# Mutating a nanobody against a Pedobacter DUF3892 protein

Target, a DUF3892 domain-containing protein from Pedobacter (possibly just one domain of it): MAFEVQIMCVNKTTKPDPHKRISSIGGEHKGKKWHISVETAIRGIEAGHWEFYTLVNDQKRYVEIAVSTQGNKYLATSDSADTLDLIGLENCTVHD

Starting nanobody, numbered sequentially along the chain: EVQLVESGGGLVQAGGSLRLSCVASGIDMEEDPIAWYRQPPGNERDWVATIWLESTKYADSVKGRFTVSRDNAKNTLYLQMNSLEPEDTATYYCWDLIYDIWGQGTLVTVSS

A model of the two together, with the target as the first chain:
């Protein structure tokens, strides 16, 4: 059974590959701010501990783990094999 | 160095109780997602429970019998196991998802 958690922000890299552009995800869950790397998020999703989603026009878009043509794992929404819903989120605020 | 150490395992009669501890050193586990897993003899590790922030989740097989709690002053996570059954016999591990580290495990044997 997984925690169902909204991603509200992302931090980005300067890498041109859109599958490598997001470095971390964050948000607020039950009044507590959180922020984790994409690597940690993938580990938690694969272990069944998290189920992340974004809100697009008040609709949940669930996050899945996708694999690029080069074999790299990345986060994508269930409606698309790319990262457009995630890249469009605001940057996470800098703090702990 | 980051380390997790489980303790509190032992032999207990069915229907009994045990409390396991997972002590962290080298990190502050307060905000980390920490999970308890168990490995029955000859089987794979099974998820038992997870605590993250102030929320907990439990496997169906242990709901109502097991409780996770955290003492942040001692950097320790507890697993209170009540109404133990022989099927709860396993080595119990804690896992810090942020650092991807596991403890050594503590053996629980439940006799009939």
């Amino acid at each position: 059974m997984a925690f169902e958690v909204q991603i509200m922000c992302v931090n980005k890299t300067t890498k041109p590959d859109p599958h490598k552009r997001i470095s971390s995800i964050g948000g607020e869950h039950k009044g507590k701010k959180w922020h984790i790397s994409v690597e940690t998020a993938i580990r938690g999703i694969e272990a069944g501990h998290w189920e992340f989603y974004t809100l697009v026009n008040d609709q949940k878009r669930y996050v899945e783990i996708a694999v690029s043509t080069q074999g790299n794992k990345y986060l994508a929404t269930s409606d698309s094999a790319d990262t457009l819903d995630l890249i469009g989120l605001e940057n996470c605020t800098v703090h702990d | 160095e980051v380390q997790l150490v489980e303790s509190g395992g032992g032999l207990v009669q069915a229907g009994g109780s045990l409390r396991l501890s997972c002590v962290a050193s080298g990190i502050d586990m307060e905000e980390d997602p920490i999970a308890w897993y168990r490995q029955p003899p000859g089987n794979e590790r099974d998820w038992v429970a997870t605590i993250w922030l102030e929320s907990t989740k439990y496997a169906d097989s242990v709901k109502g019998r097991f409780t996770v709690s955290r003492d942040n002053a001692k950097n320790t996570l507890y697993l209170q196991m009540n109404s133990l059954e022989p099927e709860d016999t396993a080595t119990y591990y804690c896992w810090d998802l942020i650092y991807d580290i596991w403890g050594q495990g503590t053996l629980v044997t439940v006799s009939s």

Nothing here was tested at the bench: all structures and effects on binding are computed predictions.

## 1. Glu54Gly + Leu97Val

Scored Glu54Gly + Leu97Val against the starting design. Predicted verdict: a loss. The nanobody's Leu97, in CDR3, had rested against target Arg43, Gly44, His49 and Trp50. The shorter valine kept the backbone hydrogen bond to Arg43 but packed only against Trp50. In CDR2, Glu54 had just grazed target Lys32, and glycine made no lasting contact. Reduced packing at 97 was a plausible cause, although the flexible, uncharged glycine could also have contributed.

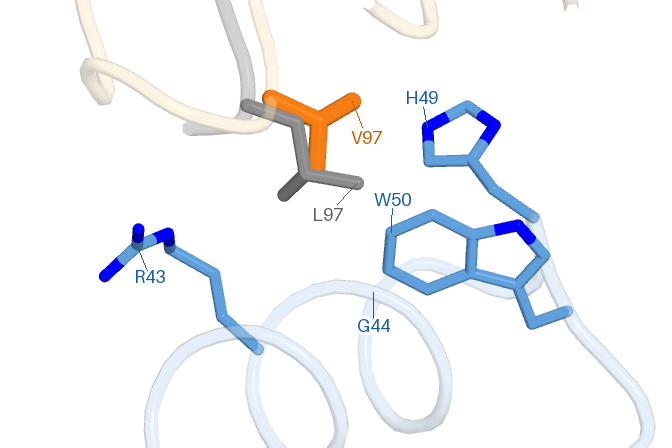
Leu97Val, with the old side chain in gray, the new one in orange, and target Arg43, Gly44, His49 and Trp50 in blue. Dashes in these pictures mark polar contacts in a single prediction; the description keeps to bonds found in a majority of the models.

## 2. Leu97Glu + Asp100Lys

Predicted affinity for the Leu97Glu + Asp100Lys mutant went down sharply, and no reliable binding mode emerged. The nanobody's Asp100, also in CDR3, had formed a salt bridge with target Arg43, so lysine put like charges together. Glutamate at 97 brought a charge, costly to bury, to where leucine had covered target Gly44 and Trp50. Either could have disrupted the complex.

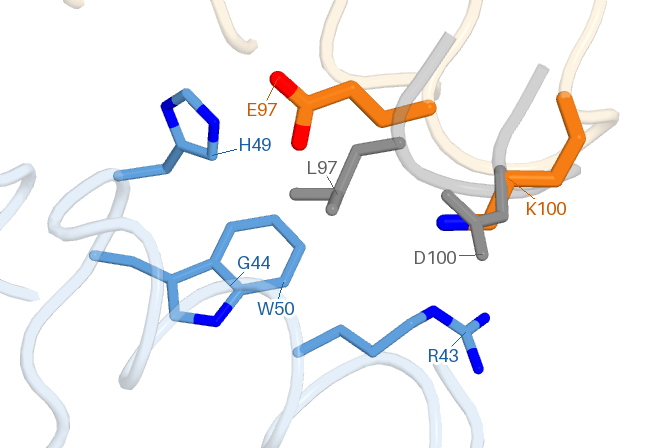
Leu97Glu + Asp100Lys beside target Arg43, Gly44, His49 and Trp50.

## 3. Leu97Tyr

Leu97Tyr was likely, relative to the current lead (still the starting design), to be highly detrimental to binding. This mutation alone left the nanobody without a trustworthy placement. Leucine had fitted between the target helix carrying Arg43 and Gly44 and the rings of His49 and Trp50. I would infer that a large, rigid aromatic side chain did not fit that space.

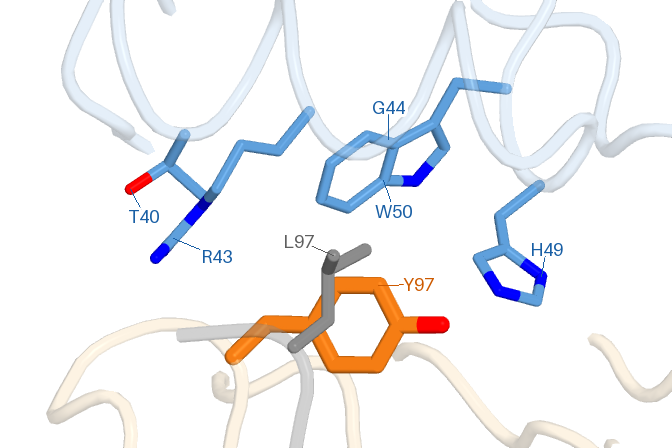
Leu97Tyr among target Thr40, Arg43, Gly44, His49 and Trp50.

## 4. Thr50Ser + Leu97Val

Thr50Ser + Leu97Val came out as a predicted loss. The nanobody's Thr50, in CDR2, had packed against target Phe3 and His49 and hydrogen-bonded to the histidine. Serine, despite keeping a hydroxyl, retained only Phe3. Framework residues Tyr37 and Trp47 also let go of His49, while the nanobody's Lys57 picked up target Ala2.

Val97 touched His49 and Trp50 but again lacked leucine's packing on Arg43 and Gly44. The looser grip around His49 suggested a role for threonine's methyl group, though serine was not tested alone.

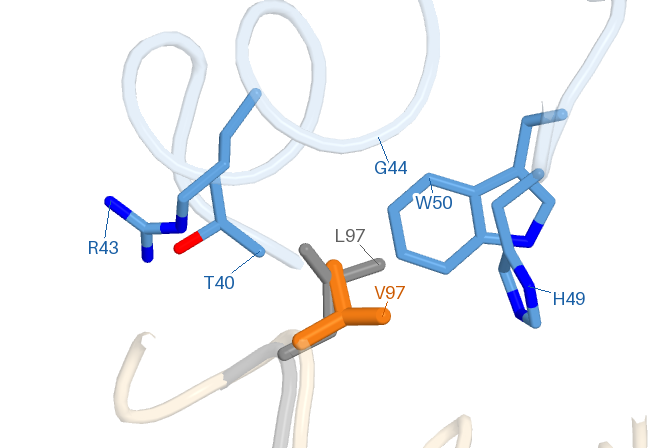
Leu97Val with target Thr40, Arg43, Gly44, His49 and Trp50.

## 5. Glu31Asn

Predicted affinity for Glu31Asn stayed about the same, so the lead was unchanged. This CDR1 glutamate had no persistent contact, and asparagine only brushed target Lys32, as might be expected at the rim of an interface. Elsewhere, the nanobody's Ile98 gained a backbone hydrogen bond to target Arg43, while Asp100 lost its salt bridge to that arginine.

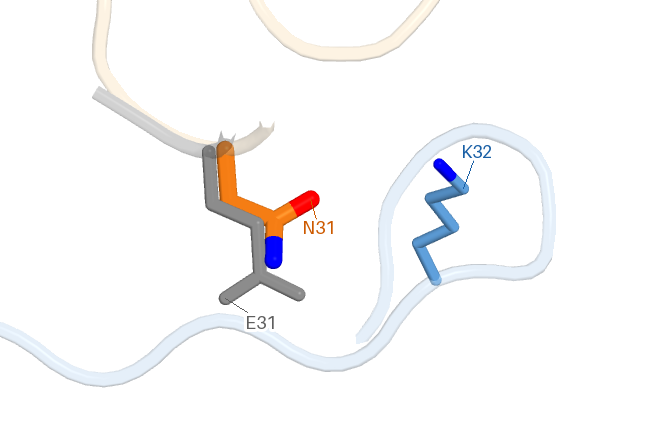
Glu31Asn near target Lys32.

## 6. Pro33Arg + Leu97Thr

Pro33Arg + Leu97Thr was likely to be very damaging to binding compared with the current lead. No dependable complex was modelled. The nanobody's Pro33, in CDR1, and Leu97 had both leaned on target Trp50. Arginine brought a long, charged side chain to that aromatic surface, and threonine offered less reach than leucine. Their individual effects could not be separated.

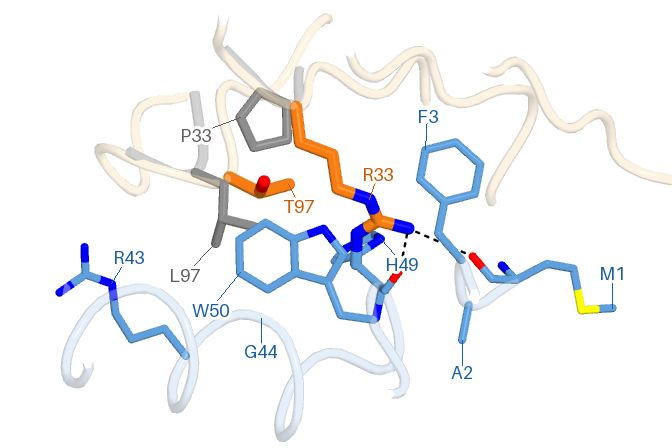
Pro33Arg + Leu97Thr with target Met1, Ala2, Phe3, Arg43, Gly44, His49 and Trp50.

## 7. Leu53Asp

Scored Leu53Asp. Predicted verdict: a large loss. Leucine in CDR2 had packed against target His29 and Lys32. Aspartate hydrogen-bonded to His29 and formed a salt bridge with target Lys30, and the nanobody shifted, bringing its Asp28 and Asp32 into polar contact with Lys32.

In that position, the nanobody's Pro33 lost target Trp50, and its Trp52 lost both Trp34 and Trp50. The new polar bonds apparently could not make up for leaving the aromatic patch.

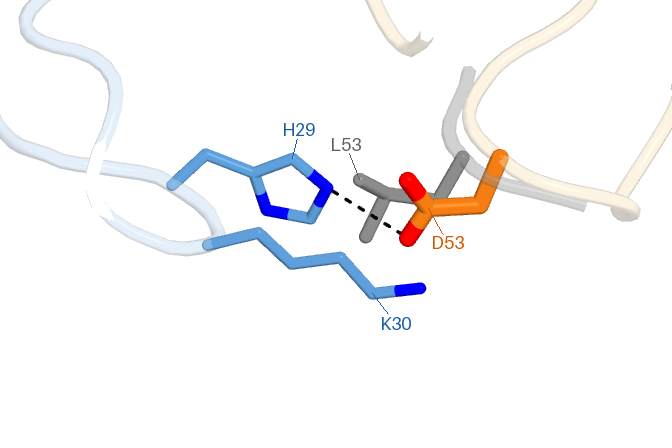
Leu53Asp near target His29 and Lys30, with the old nanobody overlaid on the new pose.

## 8. Met29Ile + Asp100Asn

Predicted affinity for Met29Ile + Asp100Asn was essentially unchanged, and neither mutation was kept. Neither residue at CDR1 position 29 held a contact with the target. Asn100 still lay against target Arg43 but, being neutral, gave up the salt bridge. That ion pair therefore looked dispensable, perhaps because water competes well for exposed charges.

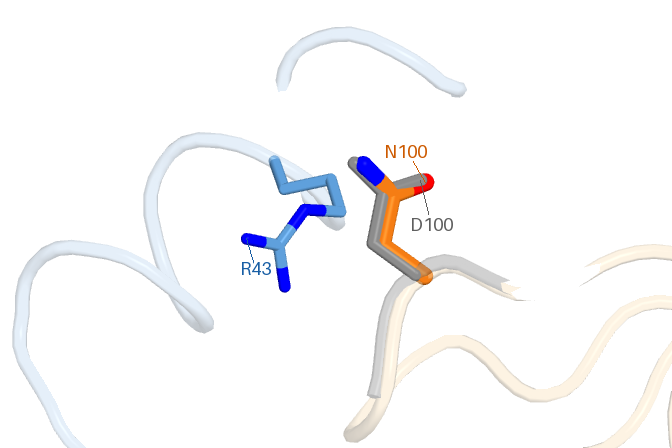
Asp100Asn beside target Arg43.

## 9. Pro33Leu

Pro33Leu was likely to be strongly beneficial for binding, and it became the current lead. Proline had reached only target Trp50, whereas leucine extended to Phe3 and His49 as well. A longer nonpolar side chain probably filled the space among those rings and shielded them from water. The nanobody's Ile98 also gained a backbone hydrogen bond to target Arg43, while Tyr37 stopped packing against His49 but kept its hydrogen bond.

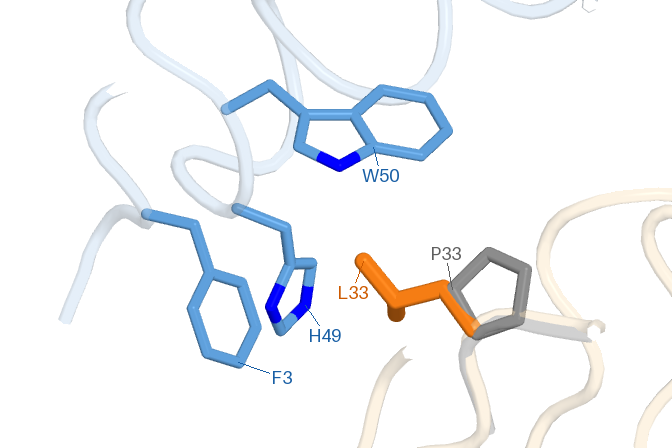
Pro33Leu against target Phe3, His49 and Trp50.

## 10. Leu33Pro + Thr56Lys

Against the new lead, Leu33Pro + Thr56Lys was scored as a large predicted loss. Restoring proline gave up target Phe3 and His49, leaving only Trp50. At CDR2 position 56, threonine and lysine both merely skimmed Phe3. Renewed packing of the nanobody's Tyr37 on His49 and Leu53 on His29 did not compensate. Given mutant 9, the reversion was the likely cause.

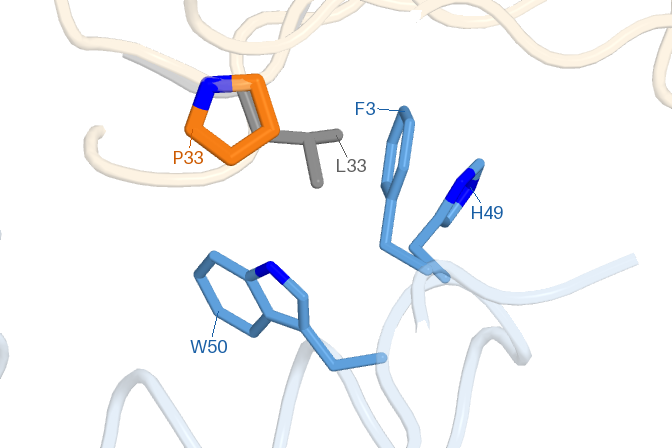
Leu33Pro with target Phe3, His49 and Trp50.

## 11. Leu33Val + Leu53Ser

Predicted affinity for Leu33Val + Leu53Ser went down. Like proline, valine at 33 reached only target Trp50, suggesting that being hydrophobic was not enough without the length. Ser53 gave up leucine's packing on target Lys32 and hardly met His29, although the nanobody's Ser55 gained a hydrogen bond to that histidine. Both mutations removed nonpolar surface, so either may have mattered.

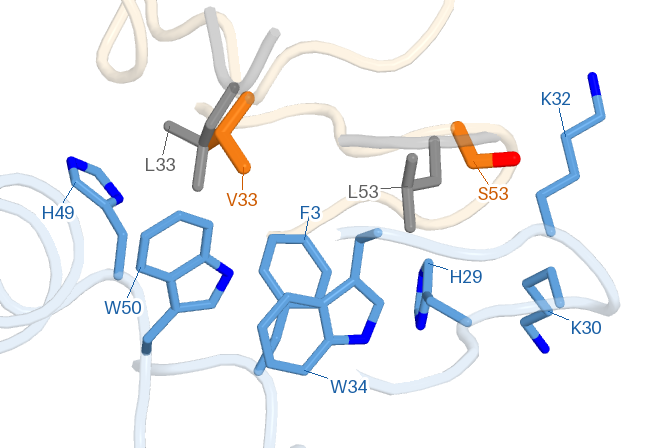
Leu33Val + Leu53Ser with target Phe3, His29, Lys30, Lys32, Trp34, His49 and Trp50.

## 12. Ser55Gly + Leu97Ile

Ser55Gly + Leu97Ile was likely neutral for binding, and the current lead stayed. Glycine in CDR2 lost most of serine's contact with target Phe3. Ile97 kept the backbone bond to Arg43 and the packing on Gly44 and Trp50, while trading His49 for Thr40 and Arg43 on the target helix. The nanobody's Ile98 lost its backbone bond to Arg43. Isoleucine, the same size as leucine, seemed to fill the site comparably.

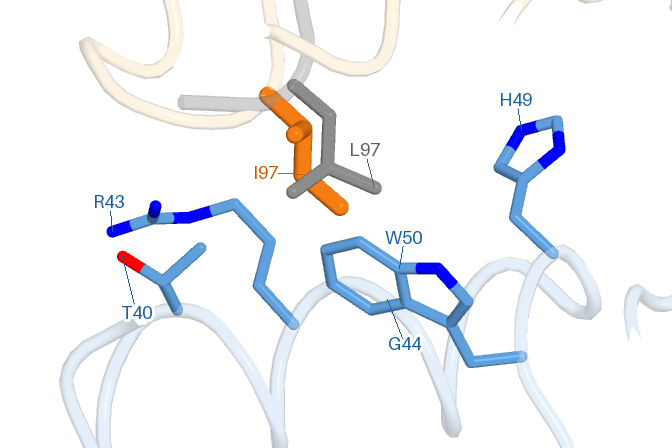
Leu97Ile among target Thr40, Arg43, Gly44, His49 and Trp50.

## 13. Ala35Ile + Trp52Phe

Scored Ala35Ile + Trp52Phe. Predicted verdict: a loss. The nanobody's Trp52, in CDR2, had spanned Phe3, Val5, His29, Trp34 and Trp50 on the target's strands, and the smaller phenylalanine missed His29.

Ile35 in CDR1 pressed on target His49, which alanine had scarcely reached, and Tyr37 regained packing there. However, the nanobody's Leu33 lost Phe3 and His49, and its Thr50 stopped packing on His49. Isoleucine may have crowded out its neighbours, but the smaller ring at 52 could equally have been responsible.

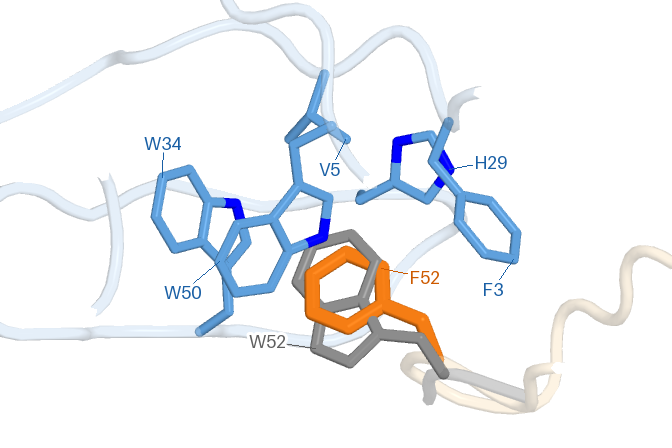
Trp52Phe against target Phe3, Val5, His29, Trp34 and Trp50.

## 14. Leu97Asn

Predicted affinity for Leu97Asn stayed about level, so it did not replace the lead. Asparagine abandoned leucine's packing on target Gly44, His49 and Trp50. Instead it hydrogen-bonded to the backbone of Thr40 and lay against Arg43, keeping the existing backbone bond to that residue. This looked like an even trade: a small neutral amide could pay for lost packing by finding a partner on the helix.

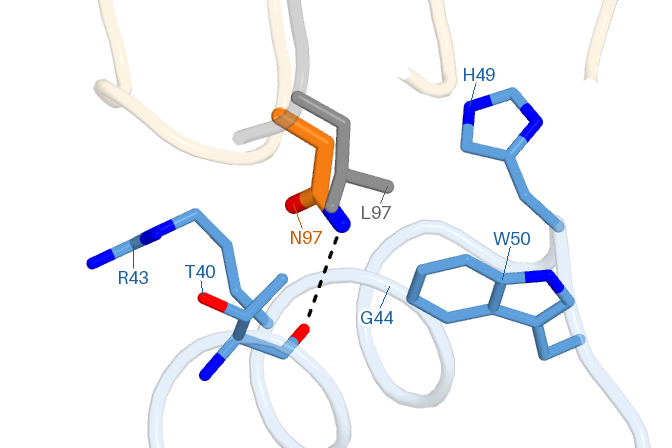
Leu97Asn with target Thr40, Arg43, Gly44, His49 and Trp50.

## 15. Leu97Asn + Ile98Ala

Leu97Asn + Ile98Ala was likely beneficial for binding relative to the current lead, and both mutations were carried forward. Asn97 again gave up leucine's packing, but now hydrogen-bonded to the backbone of target Gly44 as well as Thr40. Ala98 kept the backbone bond to Arg43 that isoleucine had made.

Since Leu97Asn alone had been neutral, trimming 98 made the difference in this setting, possibly by letting CDR3 settle against the helix. Whether Ile98Ala would help without Asn97 was not tested.

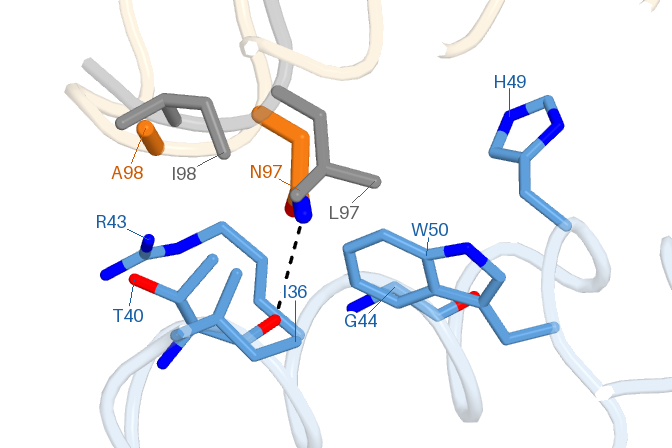
Leu97Asn + Ile98Ala near target Ile36, Thr40, Arg43, Gly44, His49 and Trp50.

## 16. Ser55Gly

Ser55Gly, scored alone on the updated lead, got a neutral predicted verdict and was not kept. As in mutant 12, glycine made only glancing contact with target Phe3, where serine had packed. That contact seemed to contribute little, perhaps because the nanobody's Leu33, Thr50, Trp52 and Lys57 already covered the ring.

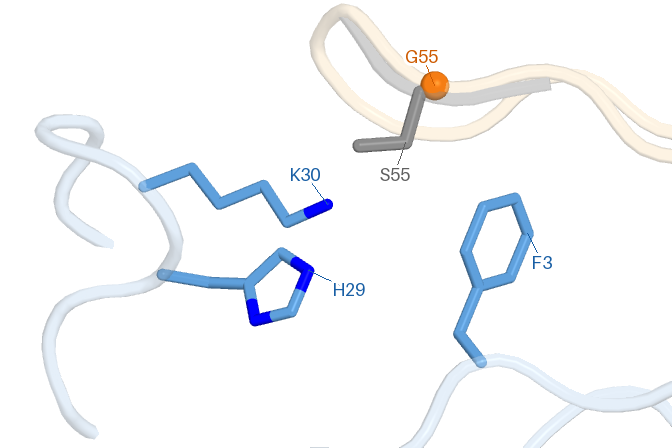
Ser55Gly near target Phe3, His29 and Lys30.

## 17. Leu33Ile + Trp95Tyr

Predicted affinity for Leu33Ile + Trp95Tyr went down. Ile33 kept leucine's contacts with target Phe3, His49 and Trp50. In CDR3, Trp95 had stretched across target Arg43, Ala47 and His49, whereas tyrosine only grazed Arg43, and the nanobody's Trp47 also lost His49. The contacts pointed to the loss of the broad indole ring, though neither mutation was isolated.

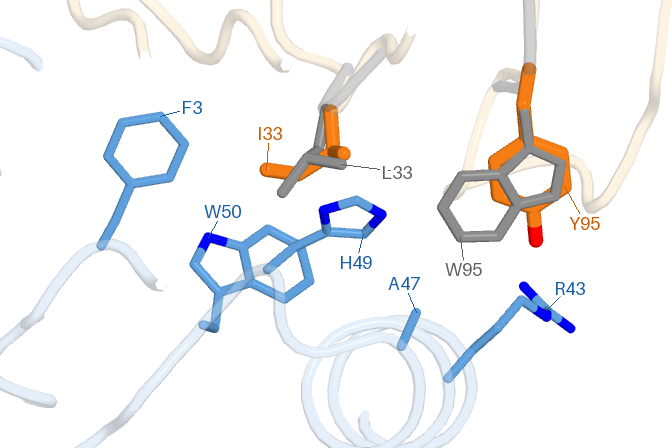
Leu33Ile + Trp95Tyr with target Phe3, Arg43, Ala47, His49 and Trp50.

## What this target wants from a binder

The best design was mutant 15, carrying Pro33Leu + Leu97Asn + Ile98Ala. It had a confidently modelled interface and far better predicted binding than the start.

Final nanobody: EVQLVESGGGLVQAGGSLRLSCVASGIDMEEDLIAWYRQPPGNERDWVATIWLESTKYADSVKGRFTVSRDNAKNTLYLQMNSLEPEDTATYYCWDNAYDIWGQGTLVTVSS

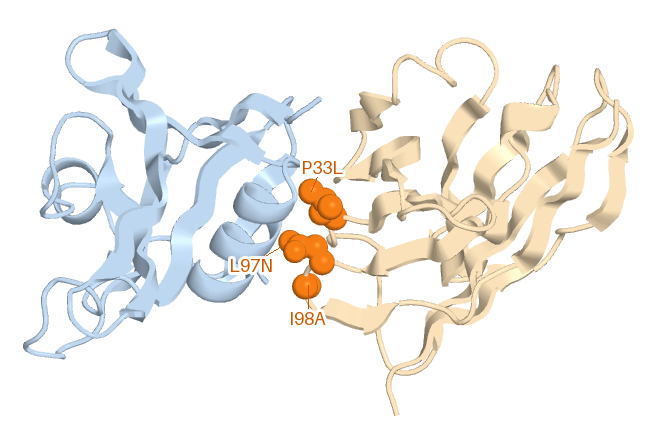
The final complex, with the target in pale blue, the nanobody in pale orange, and side chains that differ from the start as orange spheres.

The predictions favored close coverage of the target's Phe3, His49 and Trp50. On the nanobody, that meant a nonpolar side chain with leucine's reach at 33, the broad Trp52 across the strands, and Leu53 beside target Lys32 and Trp34. Target His49 was held by hydrogen bonds from Tyr37 and Thr50 and by packing from Trp47 and Trp95, the latter also covering the helix.

Along that helix, the predictions favored a medium-sized, uncharged residue at nanobody position 97. Leucine, isoleucine and asparagine looked comparable, and asparagine did best with a small Ala98 next door, bonding to the backbone of target Thr40 and Gly44. Nanobody positions 29, 31 and 55 tolerated the changes tried, as did 100 when made neutral.

The clearest things to avoid were tyrosine at 97 and aspartate at 53. Mutants that shrank 33, 50, 52 or 95, put valine or threonine at 97, or introduced charge at 33 or 97 also fared worse, although always alongside another mutation. Overall, the predictions favored well-fitted packing and hydrogen bonds to the helix backbone over extra salt bridges.